# Nanobody variants against an HPt domain-containing protein

The target is an HPt domain-containing protein from Flavobacteriaceae.

Target sequence: MGVYSIQKIDELSGGDADFALSIIQVFLEETPQDMYSLEQAIAAENHTLIYQAAHKIKPNVDLLGMVRTHQLILGIEQQGRSNGDLQQIRSDFAESKELLAKAMEQIKVDYKLD

Starting nanobody, numbered sequentially along the chain: QVQLVETGGGLVQAGGSLRLSCAASGNSSIYINEGWFRQAPGKQRELVAAISERGRTNYADSVKGRFTISRDNTKGSVYLQMNSLKPEDTAVYYCAAIVFDDPIGFQRYWGRGTQVTVSS

Here is the predicted structure of the unmutated complex.
Amino acid sequence: MGVYSIQKIDELSGGDADFALSIIQVFLEETPQDMYSLEQAIAAENHTLIYQAAHKIKPNVDLLGMVRTHQLILGIEQQGRSNGDLQQIRSDFAESKELLAKAMEQIKVDYKLD
Amino acid sequence: QVQLVETGGGLVQAGGSLRLSCAASGNSSIYINEGWFRQAPGKQRELVAAISERGRTNYADSVKGRFTISRDNTKGSVYLQMNSLKPEDTAVYYCAAIVFDDPIGFQRYWGRGTQVTVSS
């Protein structure tokens, strides 16, 4: 089982390799910014901002076939919506951050990107 | 559901300019990527330019420096400014978007296309 998958991107791009690559590059460039926003929302203990930031990240980790990361982000989103347990949110965020970093590094290697 | 409508195509002399607009309507939660594609007669459809929600752009080599993609997040519109047009730019231009909409999931939408004809 790989750390990511481009199957959904290939289907959505209709087989256009340049469009698929543009989606991957957007993921690599913008997802760290979204993770930073989630980190800041967690530090502020602001459940509304936690929900909003996780909601934004959720489709991107799904799109890249990052199953465990997607489950963690979905849980963070739900806890943000329900004013849930901040300790659980912090724990899930830490794991998702590690998994995301691994996936992004592998993508950069696989696609020879910075 | 998203509907994409292209406008701004037409006939122009080589060296001229056109501005294409893509209006999106309907409800959508998150736009993942948007772009312009073109298809000339007898050729495969190809990416011309793509833009993310935050404005990251990507261009085909054949249009770099001549075409500019931009986005108006307030209107939900995407534009393609085409300068220094060449006969080789003649094609039907299509707007495309990939969106994510809970609970439906990922959706790809295409517009119906707008003809651009560049005469020598």

Every structure here is a prediction, and every binding outcome is computed from those structures rather than measured.

## D to N at position 102

The binder's D102, in CDR3, forms a salt bridge with target K58 but sits near the like-charged target E77. What does a neutral amide do here?

Result: The variant is predicted to bind far worse, with no reliable placement on the target. The attraction to K58 probably outweighs any repulsion from E77.

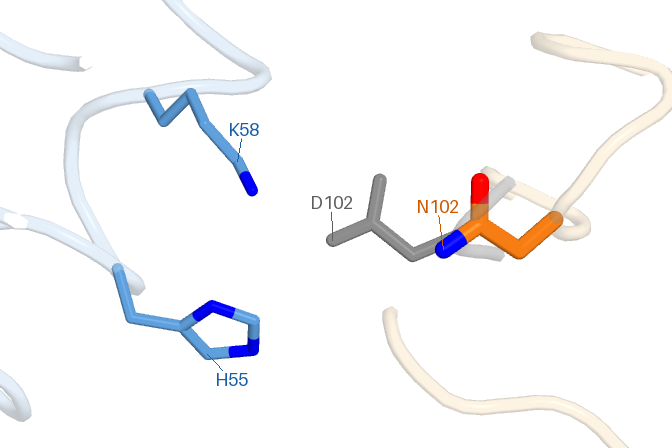
D to N at position 102 near target H55 and K58, with the old side chain gray, the new one orange and target residues blue. The close-ups each come from a single predicted structure, whose polar contacts are dashed; the description keeps to bonds found in a majority of the models.

## D to Q at position 102, R to A at position 108

In CDR3, D102 pairs with target K58, while R108 rests against target L12 and hydrogen-bonds to its backbone. How do glutamine and alanine compare?

Result: This variant ranks far lower and has no dependable pose. Losing the charge at 102 could be explanation enough, so the alanine's effect is unknown.

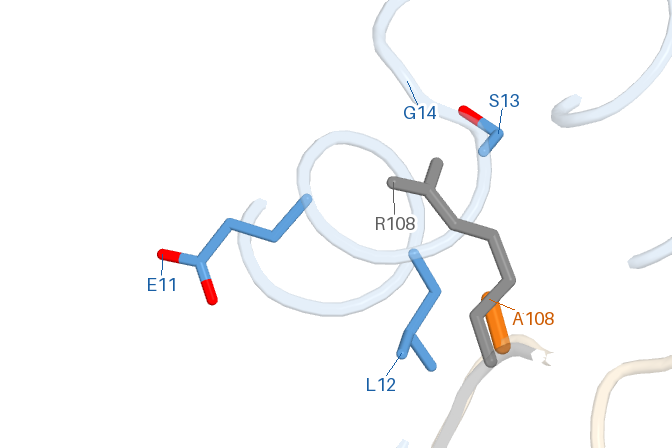
R to A at position 108, beside target L12 and S13.

## N to K at position 58

The binder's N58, in CDR2, lies against target S22. What happens with a longer, positive side chain?

Result: The prediction is essentially unchanged, and the working design keeps asparagine. Lysine touches target D18 as well as S22 but forms no salt bridge, which may be why it adds nothing.

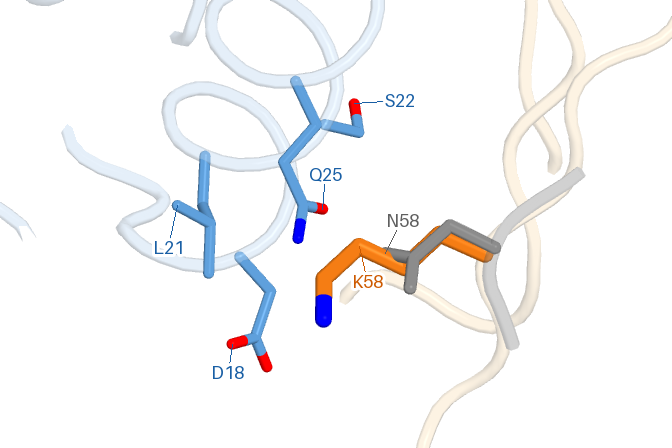
N to K at position 58, near target D18 and S22.

## R to S at position 54

R54 in CDR2 forms a salt bridge with target D34, and both leans on target E30 and hydrogen-bonds to its backbone. How does serine fare?

Result: It is far inferior by the score, and the binder's placement becomes uncertain. Serine presumably lacks the reach and charge to engage this acidic patch.

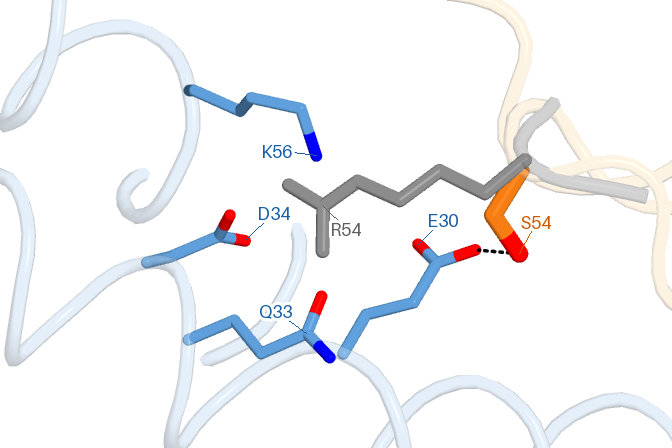
R to S at position 54, facing target E30 and D34.

## E to D at position 53

E53 in CDR2 makes a salt bridge with target K56. Does the length of the acid matter?

Result: The variant comes out behind in the prediction. The bridge survives, but binder A50 loses target F19 and binder R56 loses target Q25. Holding K56 with a shorter side chain may pull the loop slightly out of place.

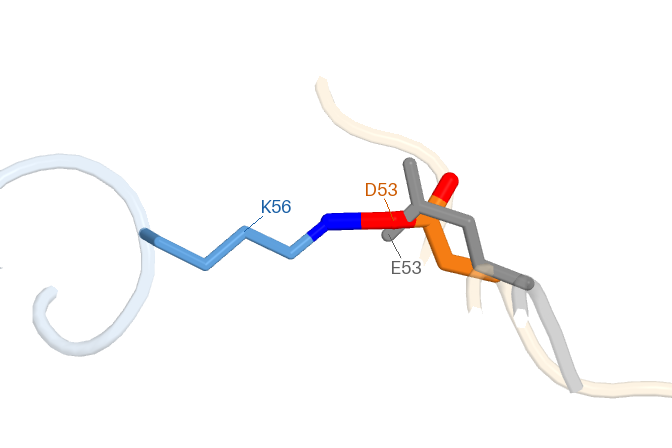
E to D at position 53, opposite target K56.

## I to S at position 30, A to Y at position 50

I30 in CDR1 grazes target H55 and P59, and A50 in CDR2 sits against target F19. What follows from shrinking one and enlarging the other?

Result: Predicted binding is much worse, and no trustworthy pose emerges. Tyrosine may crowd F19, though the two replacements cannot be judged separately.

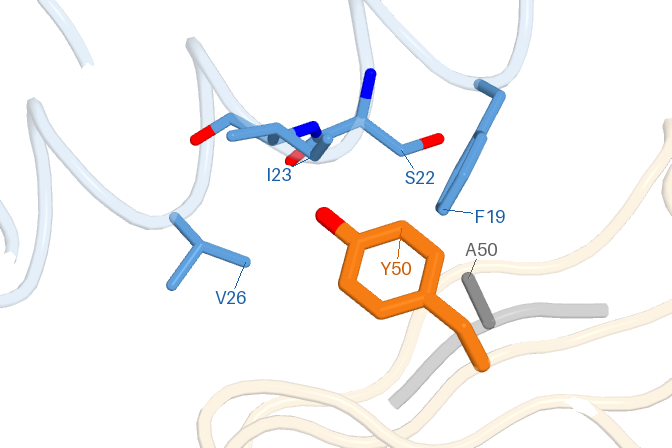
A to Y at position 50, near target F19 and S22.

## I to L at position 32, R to G at position 108

I32 in CDR1 contacts target P59, and R108 holds target L12 by its side chain and backbone. What do leucine and glycine do?

Result: The pair ranks lower. The binder shifts, with L32 meeting target I23 and G108 only brushing L12. Binder S52 loses its hydrogen bond to target E30, and D102 its bridge to target K58. Those losses probably contribute, but either replacement could cause the shift.

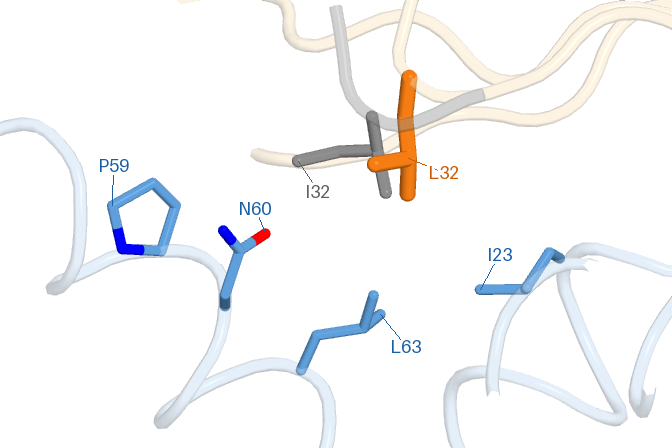
I to L at position 32, among target I23, P59 and L63.

## S to M at position 52

S52 in CDR2 nestles against target V26 and hydrogen-bonds to target E30. How does a long nonpolar side chain compare?

Result: Methionine comes out far behind in the prediction, without a credible docked position. It cannot supply the hydroxyl's bond and is probably too large for the space.

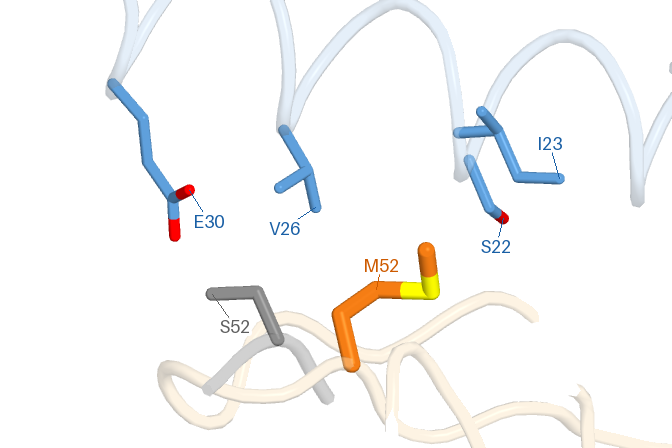
S to M at position 52, beside target V26 and E30.

## P to E at position 103, R to M at position 108

In CDR3, P103 has no lasting contact with the target, while R108 touches target L12 and bonds to its backbone. What do glutamate and methionine bring?

Result: The variant is predicted to bind better and becomes the working design. M108 gives up the hydrogen bond but lies against both L12 and target F19, while binder A50 loses F19. Methionine plausibly suits this hydrophobic patch. E103 makes no lasting contact, but an effect on the loop cannot be excluded.

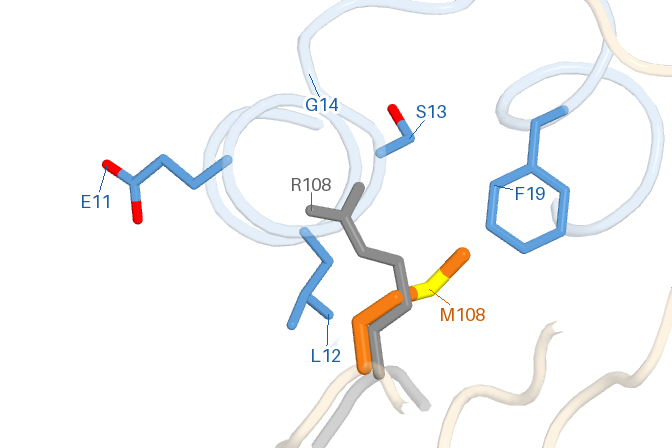
R to M at position 108, near target L12 and F19.

## E to Y at position 53

The binder's E53 still pairs with target K56. What if an aromatic ring takes its place?

Result: Tyrosine is inferior by the score. It only skims target E30 and K56, and binder R54 loses its bond to the E30 backbone. Contacts regained by binder A50 and I98 with target F19 and I23 apparently do not offset this and the missing salt bridge.

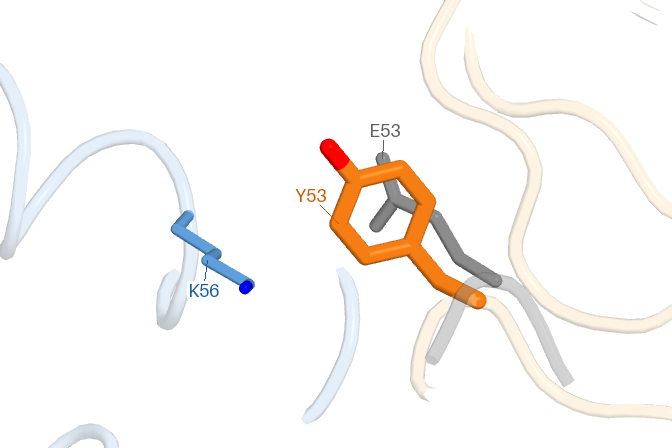
E to Y at position 53, opposite target K56.

## N to Y at position 33

N33 in CDR1 hydrogen-bonds to target S22 and touches target I23. How does tyrosine do here?

Result: The variant ranks lower. Y33 keeps both contacts and adds target F19 and V26, but binder L47 loses target D18 and R54 loses its bond to the target E30 backbone. The bulky ring may nudge other parts of the binder away.

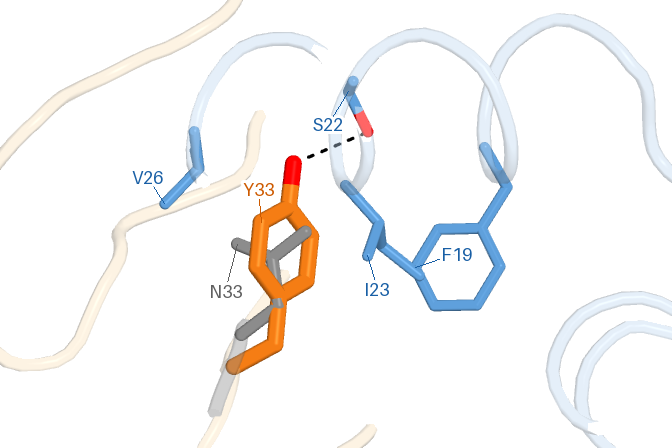
N to Y at position 33, among target F19, S22, I23 and V26.

## I to T at position 30, S to Y at position 52

The binder's I30 now rests on target H55 and P59, and S52 meets target V26 and E30. What happens with threonine and tyrosine?

Result: The variant is predicted to bind worse and docks differently. T30 has no consistent partner, while Y52 hydrogen-bonds to target D16 and contacts D18 and F19. The ring probably cannot fit the serine's site, though the change at 30 may also matter.

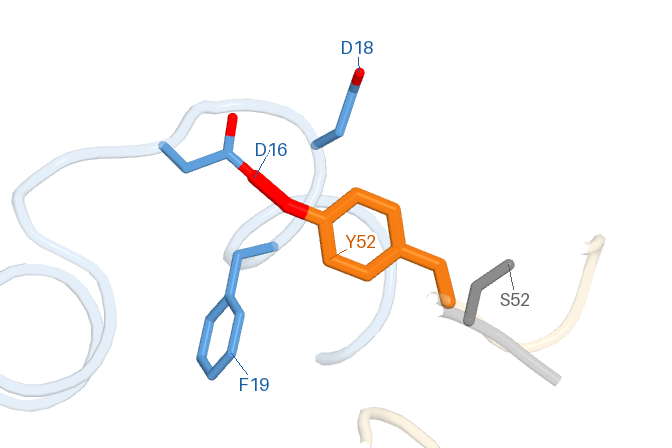
S to Y at position 52 with target D16, D18 and F19, the earlier binder superimposed on the variant's pose.

## S to R at position 52

The binder's S52 touches target V26 and bonds to the acidic target E30. What about a positive side chain?

Result: Arginine ranks far lower, leaving the pose unresolved. As with methionine and tyrosine, size is the likely obstacle, even with a complementary charge.

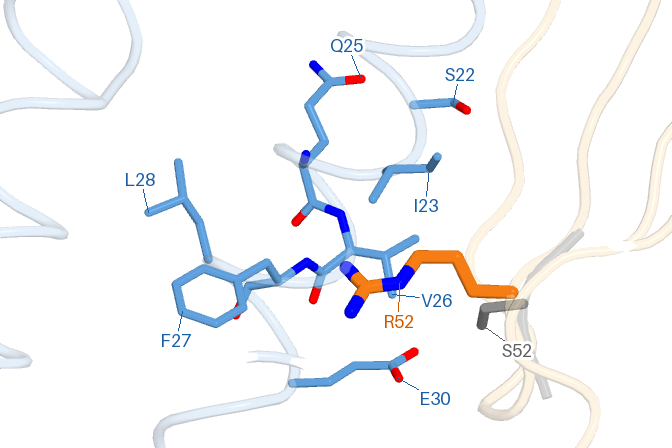
S to R at position 52 near target V26 and E30, the variant superimposed on the working design's pose.

## I to M at position 98, M to D at position 108

I98 and M108, both in CDR3, share target L12 and F19. How do methionine and aspartate fare?

Result: They come out far behind in the prediction, with no reliable complex. A charged carboxylate against this hydrophobic patch is a likely cause, although the replacement at 98 may contribute.

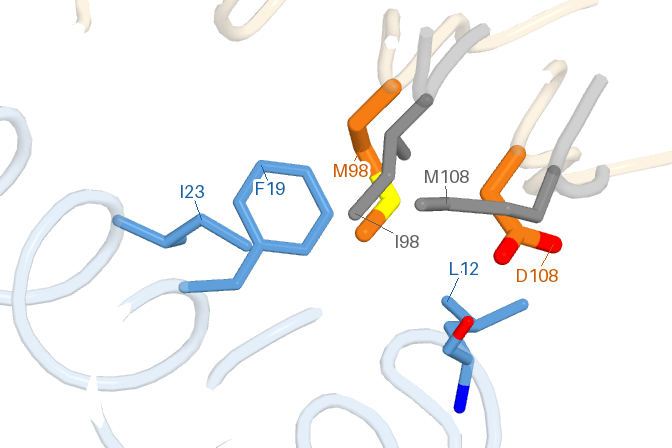
I to M at position 98 and M to D at position 108, by target L12, F19 and I23.

## R to T at position 56

R56 in CDR2 lies along target V26 and E29 and forms a salt bridge with E29. What does a short polar side chain do?

Result: Threonine is superior by the score and joins the working design. It keeps V26 and hydrogen-bonds to target E30, while binder I30 loses target H55. A compact hydroxyl-bearing residue may fit this helix better than a flexible arginine, whose exposed bridge is perhaps worth little.

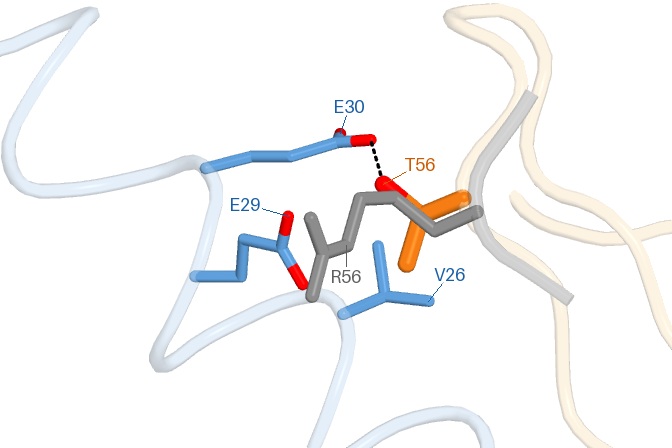
R to T at position 56, beside target V26, E29 and E30.

## N to L at position 33, I to T at position 98

The binder's N33 bonds to target S22 and touches I23, while its I98 contacts target L12 and F19. How do leucine and threonine compare?

Result: The variant ranks higher, and both replacements are carried forward. L33 covers target F19, S22 and I23, while T98 only grazes L12 and F19. Binder I30 and T56 regain target H55 and E29, but L47 loses F19 and R54 loses its bond to the target E30 backbone. Leucine may fill the nonpolar site with less bulk than tyrosine, though neither replacement can be credited alone.

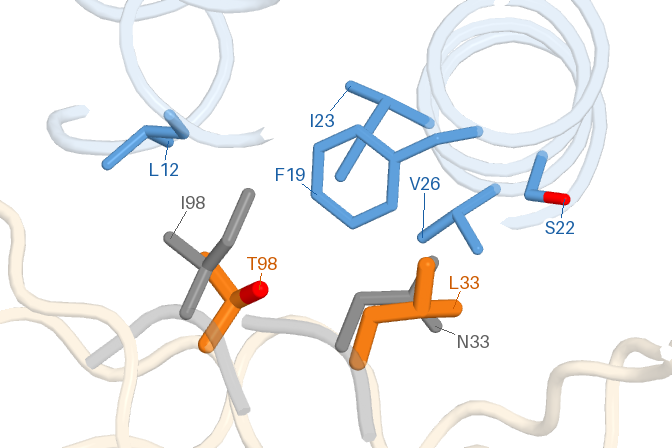
N to L at position 33 and I to T at position 98, around target L12, F19, S22 and I23.

## D to S at position 102, F to L at position 106

In CDR3, D102 bridges to target K58, and F106 sits among target L12, P59, D62 and L63. What do two smaller side chains do?

Result: The variant is predicted to bind worse. S102 has no stable contact, and L106 keeps only D62 and L63. Binder I32 gains target L63, while T56 loses target E29. The missing bridge and reduced hydrophobic coverage could both contribute.

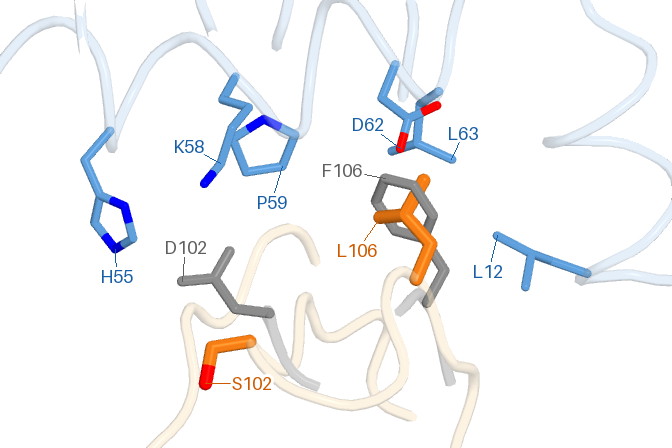
D to S at position 102 and F to L at position 106, near target L12, K58, P59 and L63.

## What the predictions favor

The best design carries L33, T56, T98, E103 and M108. It ranks far higher than the starting nanobody, and its interface is predicted with confidence.

Final sequence: QVQLVETGGGLVQAGGSLRLSCAASGNSSIYILEGWFRQAPGKQRELVAAISERGTTNYADSVKGRFTISRDNTKGSVYLQMNSLKPEDTAVYYCAATVFDDEIGFQMYWGRGTQVTVSS

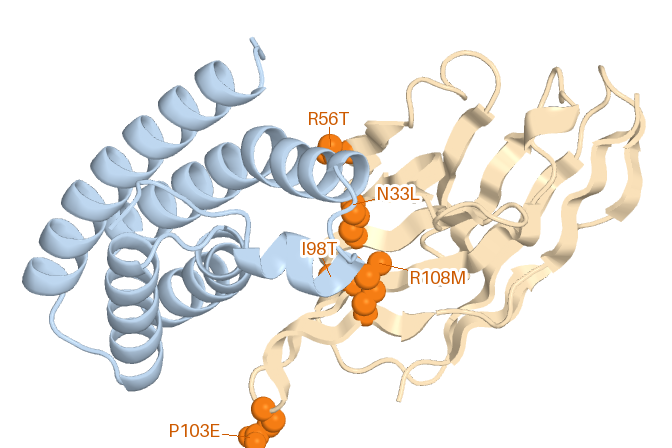
The whole final complex, with the target pale blue, the binder pale orange and side chains that differ from the start as orange spheres.

The predictions favor nonpolar coverage of target L12, F19, I23, P59 and L63. Binder L33 and M108 provide it alongside F37, F100 and F106, although the two replacements each arrive with a second change.

Around that surface, they favor aspartate at binder position 102 for target K58 and arginine at 54 for target E30 and D34. Glutamate is preferred at 53, though its bridge to target K56 is not evident in the final model. Small hydroxyl-bearing residues suit 52 and 56, where they touch target V26 and hydrogen-bond to E30.

The changes to avoid are removing the charge at 53, 54 or 102, shortening the acid at 53, enlarging 52 and placing tyrosine at 33. Tyrosine at 50, a tiny or acidic residue at 108 and leucine at 106 are also suspect, on the weaker evidence of paired replacements.